The starting design is a 93-residue minibinder that rests its first helix and first strand against a histone deacetylase from Actinomycetes.

Target sequence: MTRVWYVSYGSNMHLDRFVRYLDLCRDPTPPAATRPLTIPGGVYLATESPIWGGGRAFYDPHLPRTTAARAYLITERQFGDVVAQEMYRAPGEDLDLRPALDTGRHALGPGRYETLLHLGDHDGHPALTFTAPWRAEDVEHTAPSAAYLTMLKEGLRAAHGWTVDRIAAYLAACTTFWTPEDIENL

Starting sequence: QRPSPLSKRYKRDEVIWEIMKLFRDYGLKNAYMEVDYDDNGNLRVRIKRGKGFTKEVIELLKEIVENLGFEVVIDDSDFDDDDDDDDYVIFTF

Co-folded model of the target and the binder:
Amino acid sequence: MTRVWYVSYGSNMHLDRFVRYLDLCRDPTPPAATRPLTIPGGVYLATESPIWGGGRAFYDPHLPRTTAARAYLITERQFGDVVAQEMYRAPGEDLDLRPALDTGRHALGPGRYETLLHLGDHDGHPALTFTAPWRAEDVEHTAPSAAYLTMLKEGLRAAHGWTVDRIAAYLAACTTFWTPEDIENL
Amino acid sequence: QRPSPLSKRYKRDEVIWEIMKLFRDYGLKNAYMEVDYDDNGNLRVRIKRGKGFTKEVIELLKEIVENLGFEVVIDDSDFDDDDDDDDYVIFTF
Repeated sequence: MTRVWYVSYGSNMHLDRFVRYLDLCRDPTPPAATRPLTIPGGVYLATESPIWGGGRAFYDPHLPRTTAARAYLITERQFGDVVAQEMYRAPGEDLDLRPALDTGRHALGPGRYETLLHLGDHDGHPALTFTAPWRAEDVEHTAPSAAYLTMLKEGLRAAHGWTVDRIAAYLAACTTFWTPEDIENL
Repeated sequence: QRPSPLSKRYKRDEVIWEIMKLFRDYGLKNAYMEVDYDDNGNLRVRIKRGKGFTKEVIELLKEIVENLGFEVVIDDSDFDDDDDDDDYVIFTF
């Protein structure tokens, strides 16, 4: 069974949130491992989340920043079933990861989380994430909700053990709509 | 404790999760949904019909949404069985 690191930079950094996605996979087995990971690039907030309200996280590998993430060691089938849910499609069909693994980037469609990225290998397993097909500069940025930022704060604390002021500084670099002080006080 | 608008968003998250579960459990291949808000702040879930998305499935979804405390408006006005993939069922709540 081939395994990959699913690299989460958004609300799925919160393990309880991610478990809900695993529960709908063909195989709901918990991740074989979790670990903090940092990757080159930045997170920005755009579009409208029907769940959280306001902007949701997108990763742009070309931003001159560093992204804090949580990586989950899961099977290729589990990864494909998670991706289907993010596209609002029925989970349960195999996803061919070879184009992304071979070339680094593969668009499954034009939608918000339909572009796969290969982020290198860690401990003998490829690291993969999904994001938008557009660049941060090519889309309108939107304010994230307090609830969404709270979820990101909790995920970052759990994954990286950061202090609240470090988390607030990180998230304030991702959005112009919140100050570090307001994020810290969430 | 959940503020009223935040409580509504958590319940809507549960509806979305239940829809995804139903897609999986009933083998609704090629079904997918588009989610936004209408001008009144109601959640609008447009489900593209795939094979197996029947009137019985619509009634199950209605029951799920209502059991989570929402009043739901359903627009299923054009159930065409041909190969046109543009057919939608719209749940607003």

Along the binder's helix, D13 and E14 form salt bridges with target R17 and R20, W17 lies against target R20 and L24, and M20 meets target Q85, Y88 and R89. The strand follows the target's Y88 loop and reaches target P50. All structures and binding outcomes here are computed, not measured. The parent sequence is the best design so far, on which each new design is built.

## Design 1

Problem: Is the K21S, K29A variant a poorer binder than the parent sequence?

Solution: Yes, it is predicted to be poorer. The shortened side chains only graze target L24 and E93, where the lysines sit snugly, and binder W17 loses its hydrogen bond to the target R20 backbone. Neither change can be blamed alone.

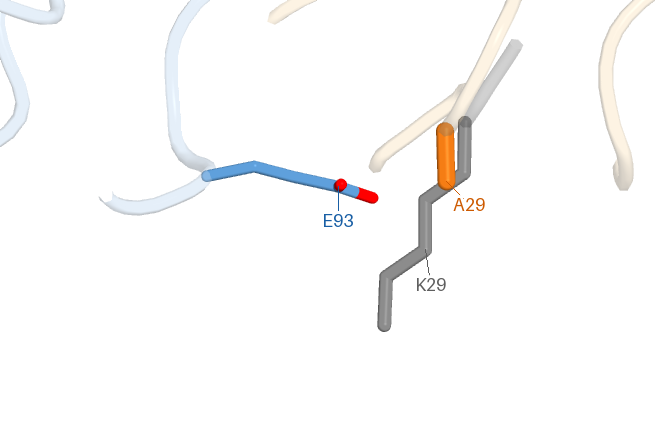
K29A beside target E93, with the old side chain gray, the new one orange and the target blue. Each close-up shows one of several predicted models, with close polar atoms joined by dashes; the text goes by what most predictions agree on, which may be fewer bonds.

## Design 2

Problem: Describe how the W17L variant binds compared with the parent sequence.

Solution: It is predicted to bind far more weakly. Tryptophan covers target R20 and L24 and hydrogen-bonds to the R20 backbone. The variant cannot be placed reliably, so its contacts are unknown, but losing the broad aromatic face plausibly matters.

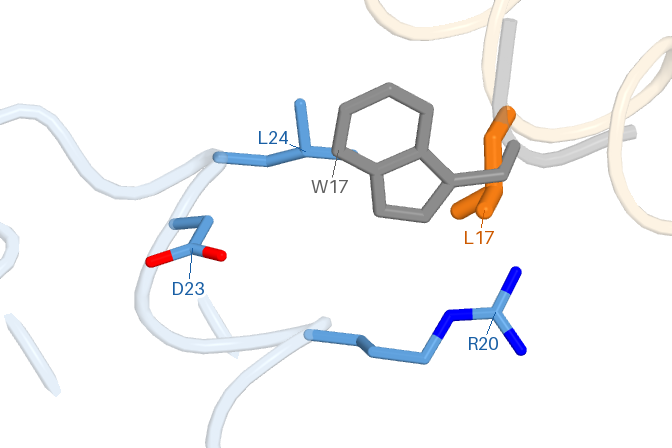
W17L with target R20, D23 and L24.

## Design 3

Problem: True or false: the K21L variant would outperform the parent sequence.

Solution: False, it is expected to underperform. Both side chains reach from the helix to target L24, so the contacts do not explain the loss.

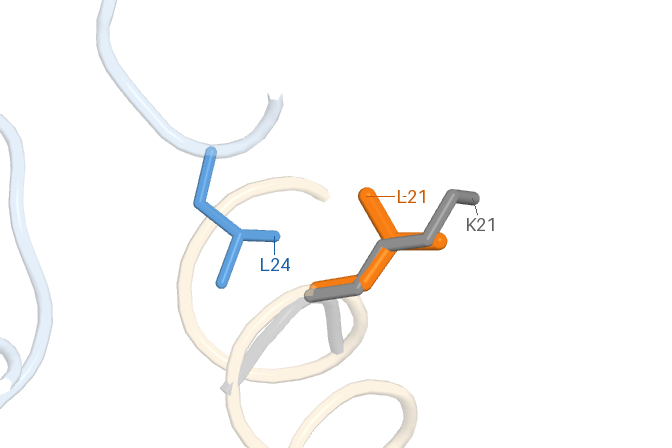
K21L beside target L24.

## Design 4

Problem: Is the M20L variant a stronger or weaker binder than the parent sequence?

Solution: Stronger, by prediction, and M20L is carried forward. Leucine keeps target Q85 and Y88 while giving up R89. No contact is added, but a less flexible hydrophobic side chain may settle here at lower cost.

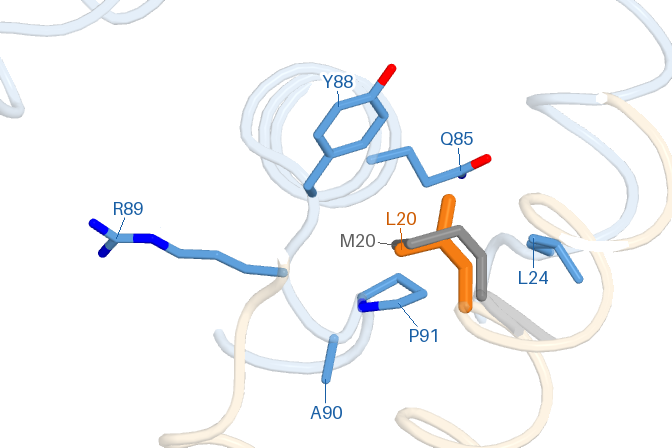
M20L among target L24, Q85, Y88 and R89.

## Design 5

Problem: Is the I90T variant a poorer binder than the parent sequence?

Solution: No, it is computed to be equivalent, and the parent sequence stays. Neither side chain at this fourth-strand position makes lasting contact with the target.

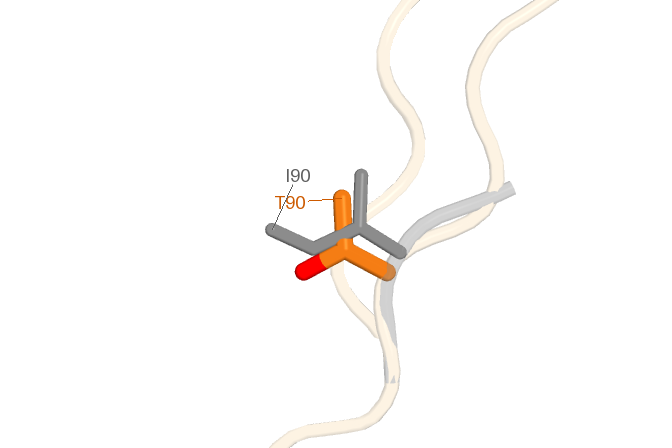
I90T, with no target residue close enough to draw.

## Design 6

Problem: Describe how the R2P, W17A variant binds compared with the parent sequence.

Solution: Its modelled binding is weaker. Binder position 2 has no stable contact either way. Alanine loses tryptophan's hold on target R20 and only brushes L24, which binder R24 also releases. The missing ring is the likelier cause, though it is not tested alone.

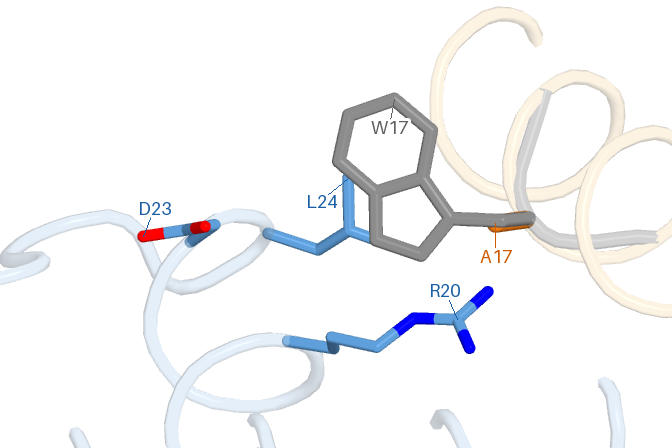
W17A with target R20, D23 and L24.

## Design 7

Problem: True or false: the A31F variant would bind better than the parent sequence.

Solution: False, it is predicted to bind worse. In the parent sequence this loop alanine merely skims target Y88, R89 and A90, and phenylalanine likewise skims R89 and A90. Binder L20 gains target L24, so the contacts leave the decline unexplained.

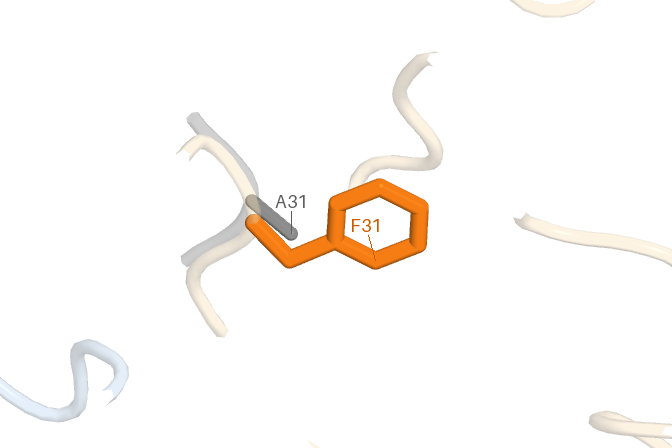
A31F, with no target residue near enough to show.

## Design 8

Problem: Is the F23Y variant a stronger or weaker binder than the parent sequence?

Solution: Far weaker, as modelled. The ring on the helix keeps target A90 and adds R89, but binder W17 loses its backbone hydrogen bond and binder R24 leaves target P91. Accommodating a polar hydroxyl may shift the helix.

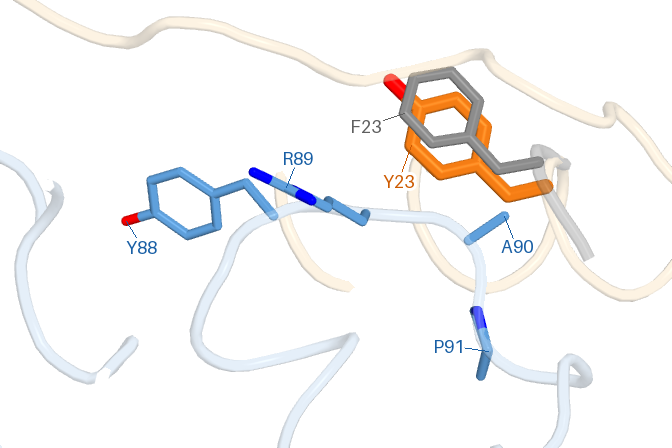
F23Y with target Y88, R89, A90 and P91.

## Design 9

Problem: Is the Q1Y, S4W variant a poorer binder than the parent sequence?

Solution: Yes, its predicted binding is poorer. Both positions lie in the binder's opening loop and form no persistent contacts before or after, so the interface offers no explanation.

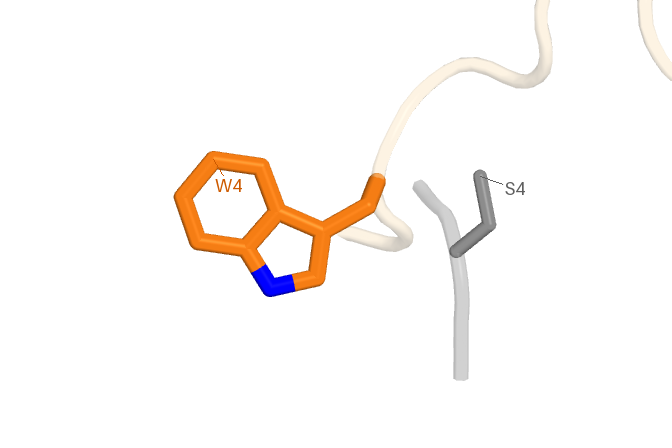
S4W, with the old binder laid onto the new pose and no target residue in range.

## Design 10

Problem: Describe how the R9P variant binds compared with the parent sequence.

Solution: It is predicted to bind more tightly, and R9P is kept. Arginine has no steady partner in the parent sequence, whereas proline rests on target W52. Binder Y10 also gains W52, and binder P3 reaches target A147 and T150. Proline's rigid ring, early in the helix, may help position this end.

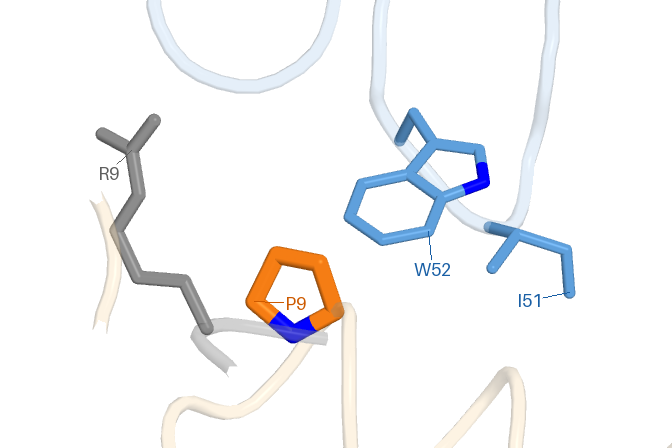
R9P with target I51 and W52, the old binder laid onto the new pose.

## Design 11

Problem: True or false: the F23R variant would outperform the parent sequence.

Solution: False, it is expected to fall behind. Arginine keeps target A90 and adds hydrogen bonds to the Y88 and R89 backbones. However, binder I16 loses target Y88, binder L20 loses target Q85, and the W17 hydrogen bond goes. As with tyrosine, a polar group here seems to unsettle the helix's other contacts.

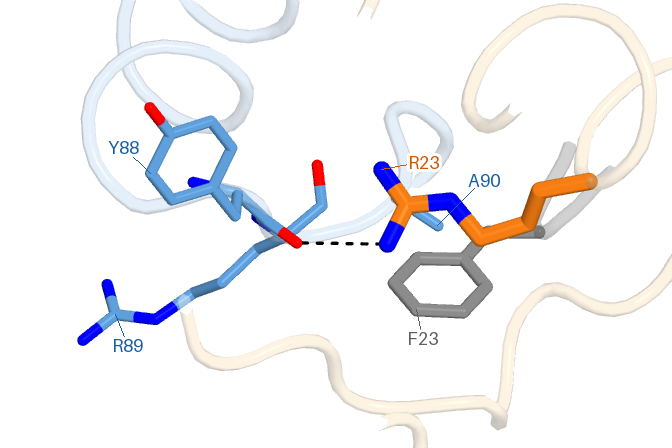
F23R with target Y88, R89 and A90.

## Design 12

Problem: Is the V35L, Y37K variant a stronger or weaker binder than the parent sequence?

Solution: Stronger, by prediction, and both first-strand changes are carried forward. Leucine keeps target P50 and Y88 and extends to I51. Lysine retains P50 but gives up tyrosine's contact with target E48 and its hydrogen bond to the P50 backbone. Fuller hydrophobic packing may outweigh those losses, but the credit belongs to the pair.

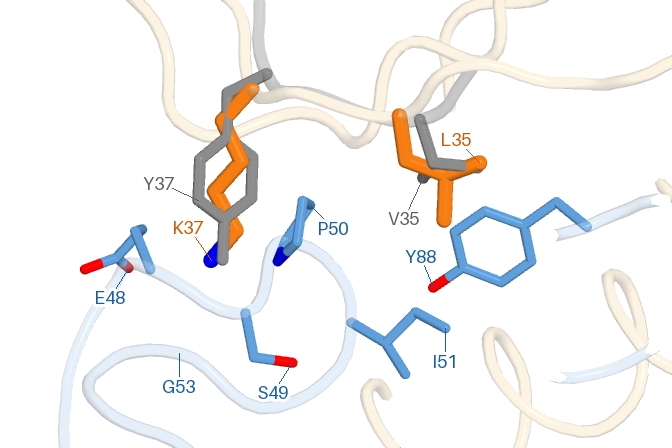
V35L and Y37K with target E48, P50, I51 and Y88.

## Design 13

Problem: Is the D13E, W17Y variant a poorer binder than the parent sequence?

Solution: No, it is computed to be equivalent, and is not adopted. Glutamate keeps the salt bridge to target R17, adding contact with I51 and a hydrogen bond to W52. Tyrosine covers target R20 and L24 without tryptophan's hydrogen bond. Gains and losses may cancel.

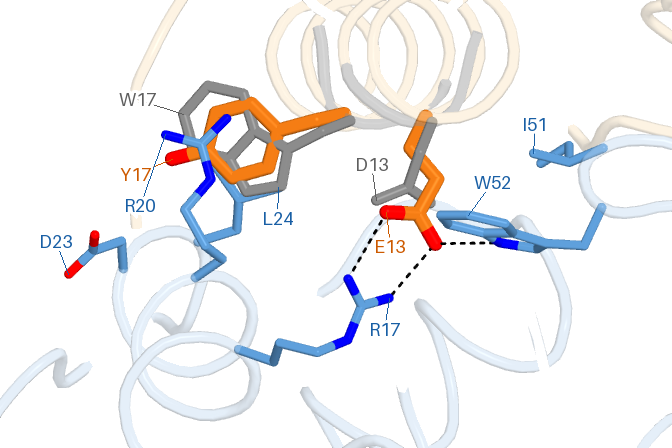
D13E and W17Y with target R17, R20, L24, I51 and W52.

## Design 14

Problem: Describe how the P3V variant binds compared with the parent sequence.

Solution: Its predicted binding is about the same, so proline stays. Valine drops this loop position's contacts with target A147 and T150, suggesting that they contribute little.

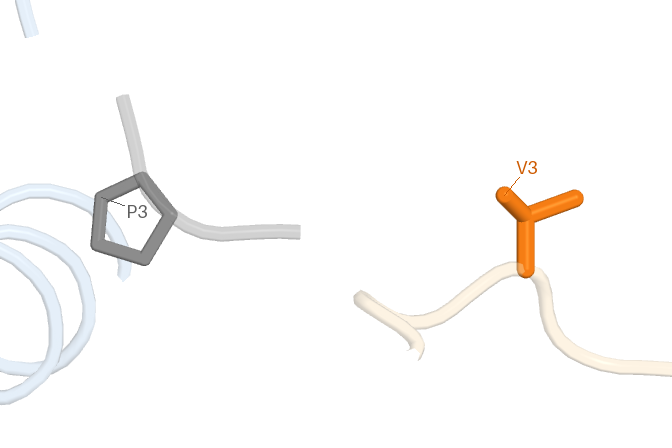
P3V, with the old binder laid onto the new pose and no target residue close enough to draw.

## Design 15

Problem: True or false: the R24K variant would bind better than the parent sequence.

Solution: False, the two are expected to tie, and arginine stays. Lysine still spans target L24 and P91 but loses the hydrogen bond to the D23 backbone. That bond may be dispensable, or offset by new ones from binder R2 and A31.

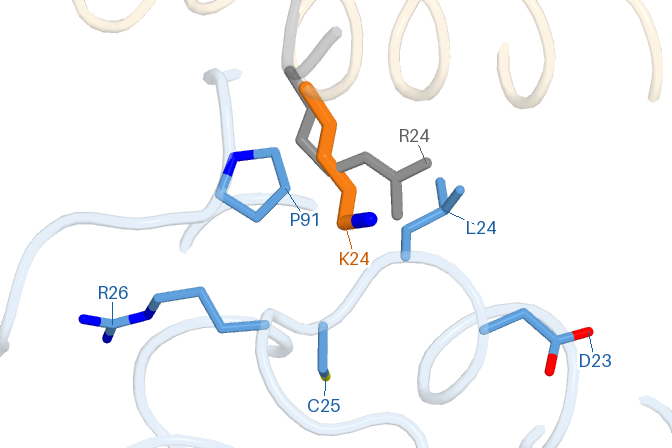
R24K with target D23, L24 and P91.

## Design 16

Problem: Is the E14D, W17Y variant a stronger or weaker binder than the parent sequence?

Solution: Neither, it is modelled as about on par, and is not kept. Aspartate preserves the salt bridge to target R20, which binder D13 now joins. Tyrosine again covers target R20 and L24, suggesting that the aromatic face matters more than tryptophan's hydrogen bond.

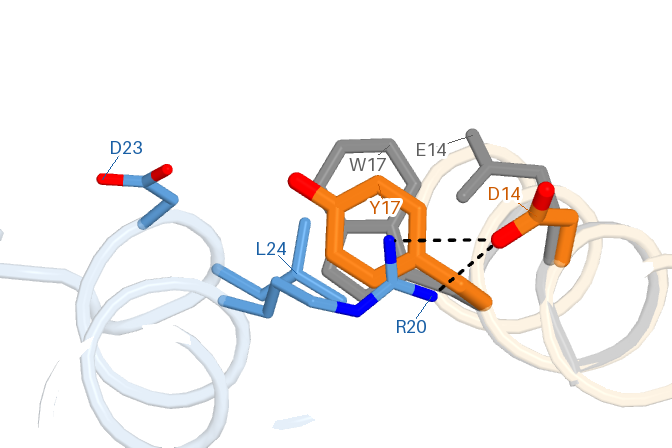
W17Y and E14D with target R20, D23 and L24.

## What the target wants

The best design carries R9P, M20L, V35L and Y37K. It is predicted to bind far better than the start, with a confidently modelled interface.

Final sequence: QRPSPLSKPYKRDEVIWEILKLFRDYGLKNAYMELDKDDNGNLRVRIKRGKGFTKEVIELLKEIVENLGFEVVIDDSDFDDDDDDDDYVIFTF

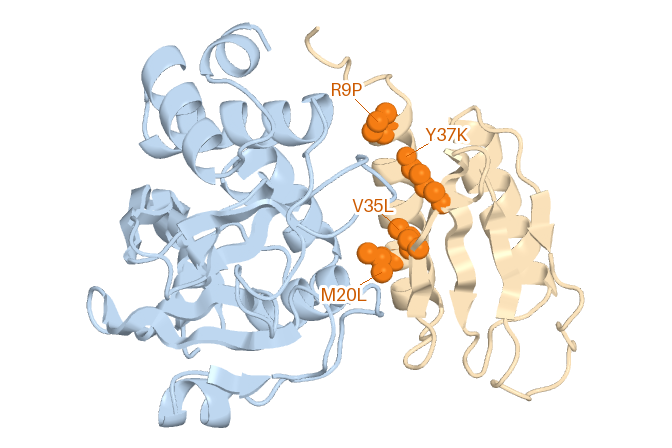
The final complex, with the target pale blue, the binder pale orange and the changed side chains as orange spheres.

The predictions favor a binder helix with an aromatic ring at 17 over target R20 and L24, leucine at 20 against Q85 and Y88, and phenylalanine at 23 on A90. They also favor proline at 9 beside target W52, lysine at 21 beside target L24, and the strand pairing of L35 and K37 around target P50. Acidic side chains at 13 and 14 complement target R17 and R20, with either length tolerated alongside W17Y, and either arginine or lysine serves at 24.

The predictions disfavor leucine, and probably alanine, at binder position 17, leucine at 21, tyrosine or arginine at 23, and shortening K21 and K29 together. Added aromatic bulk in the loops, at 31 or at 1 and 4 together, also fares worse.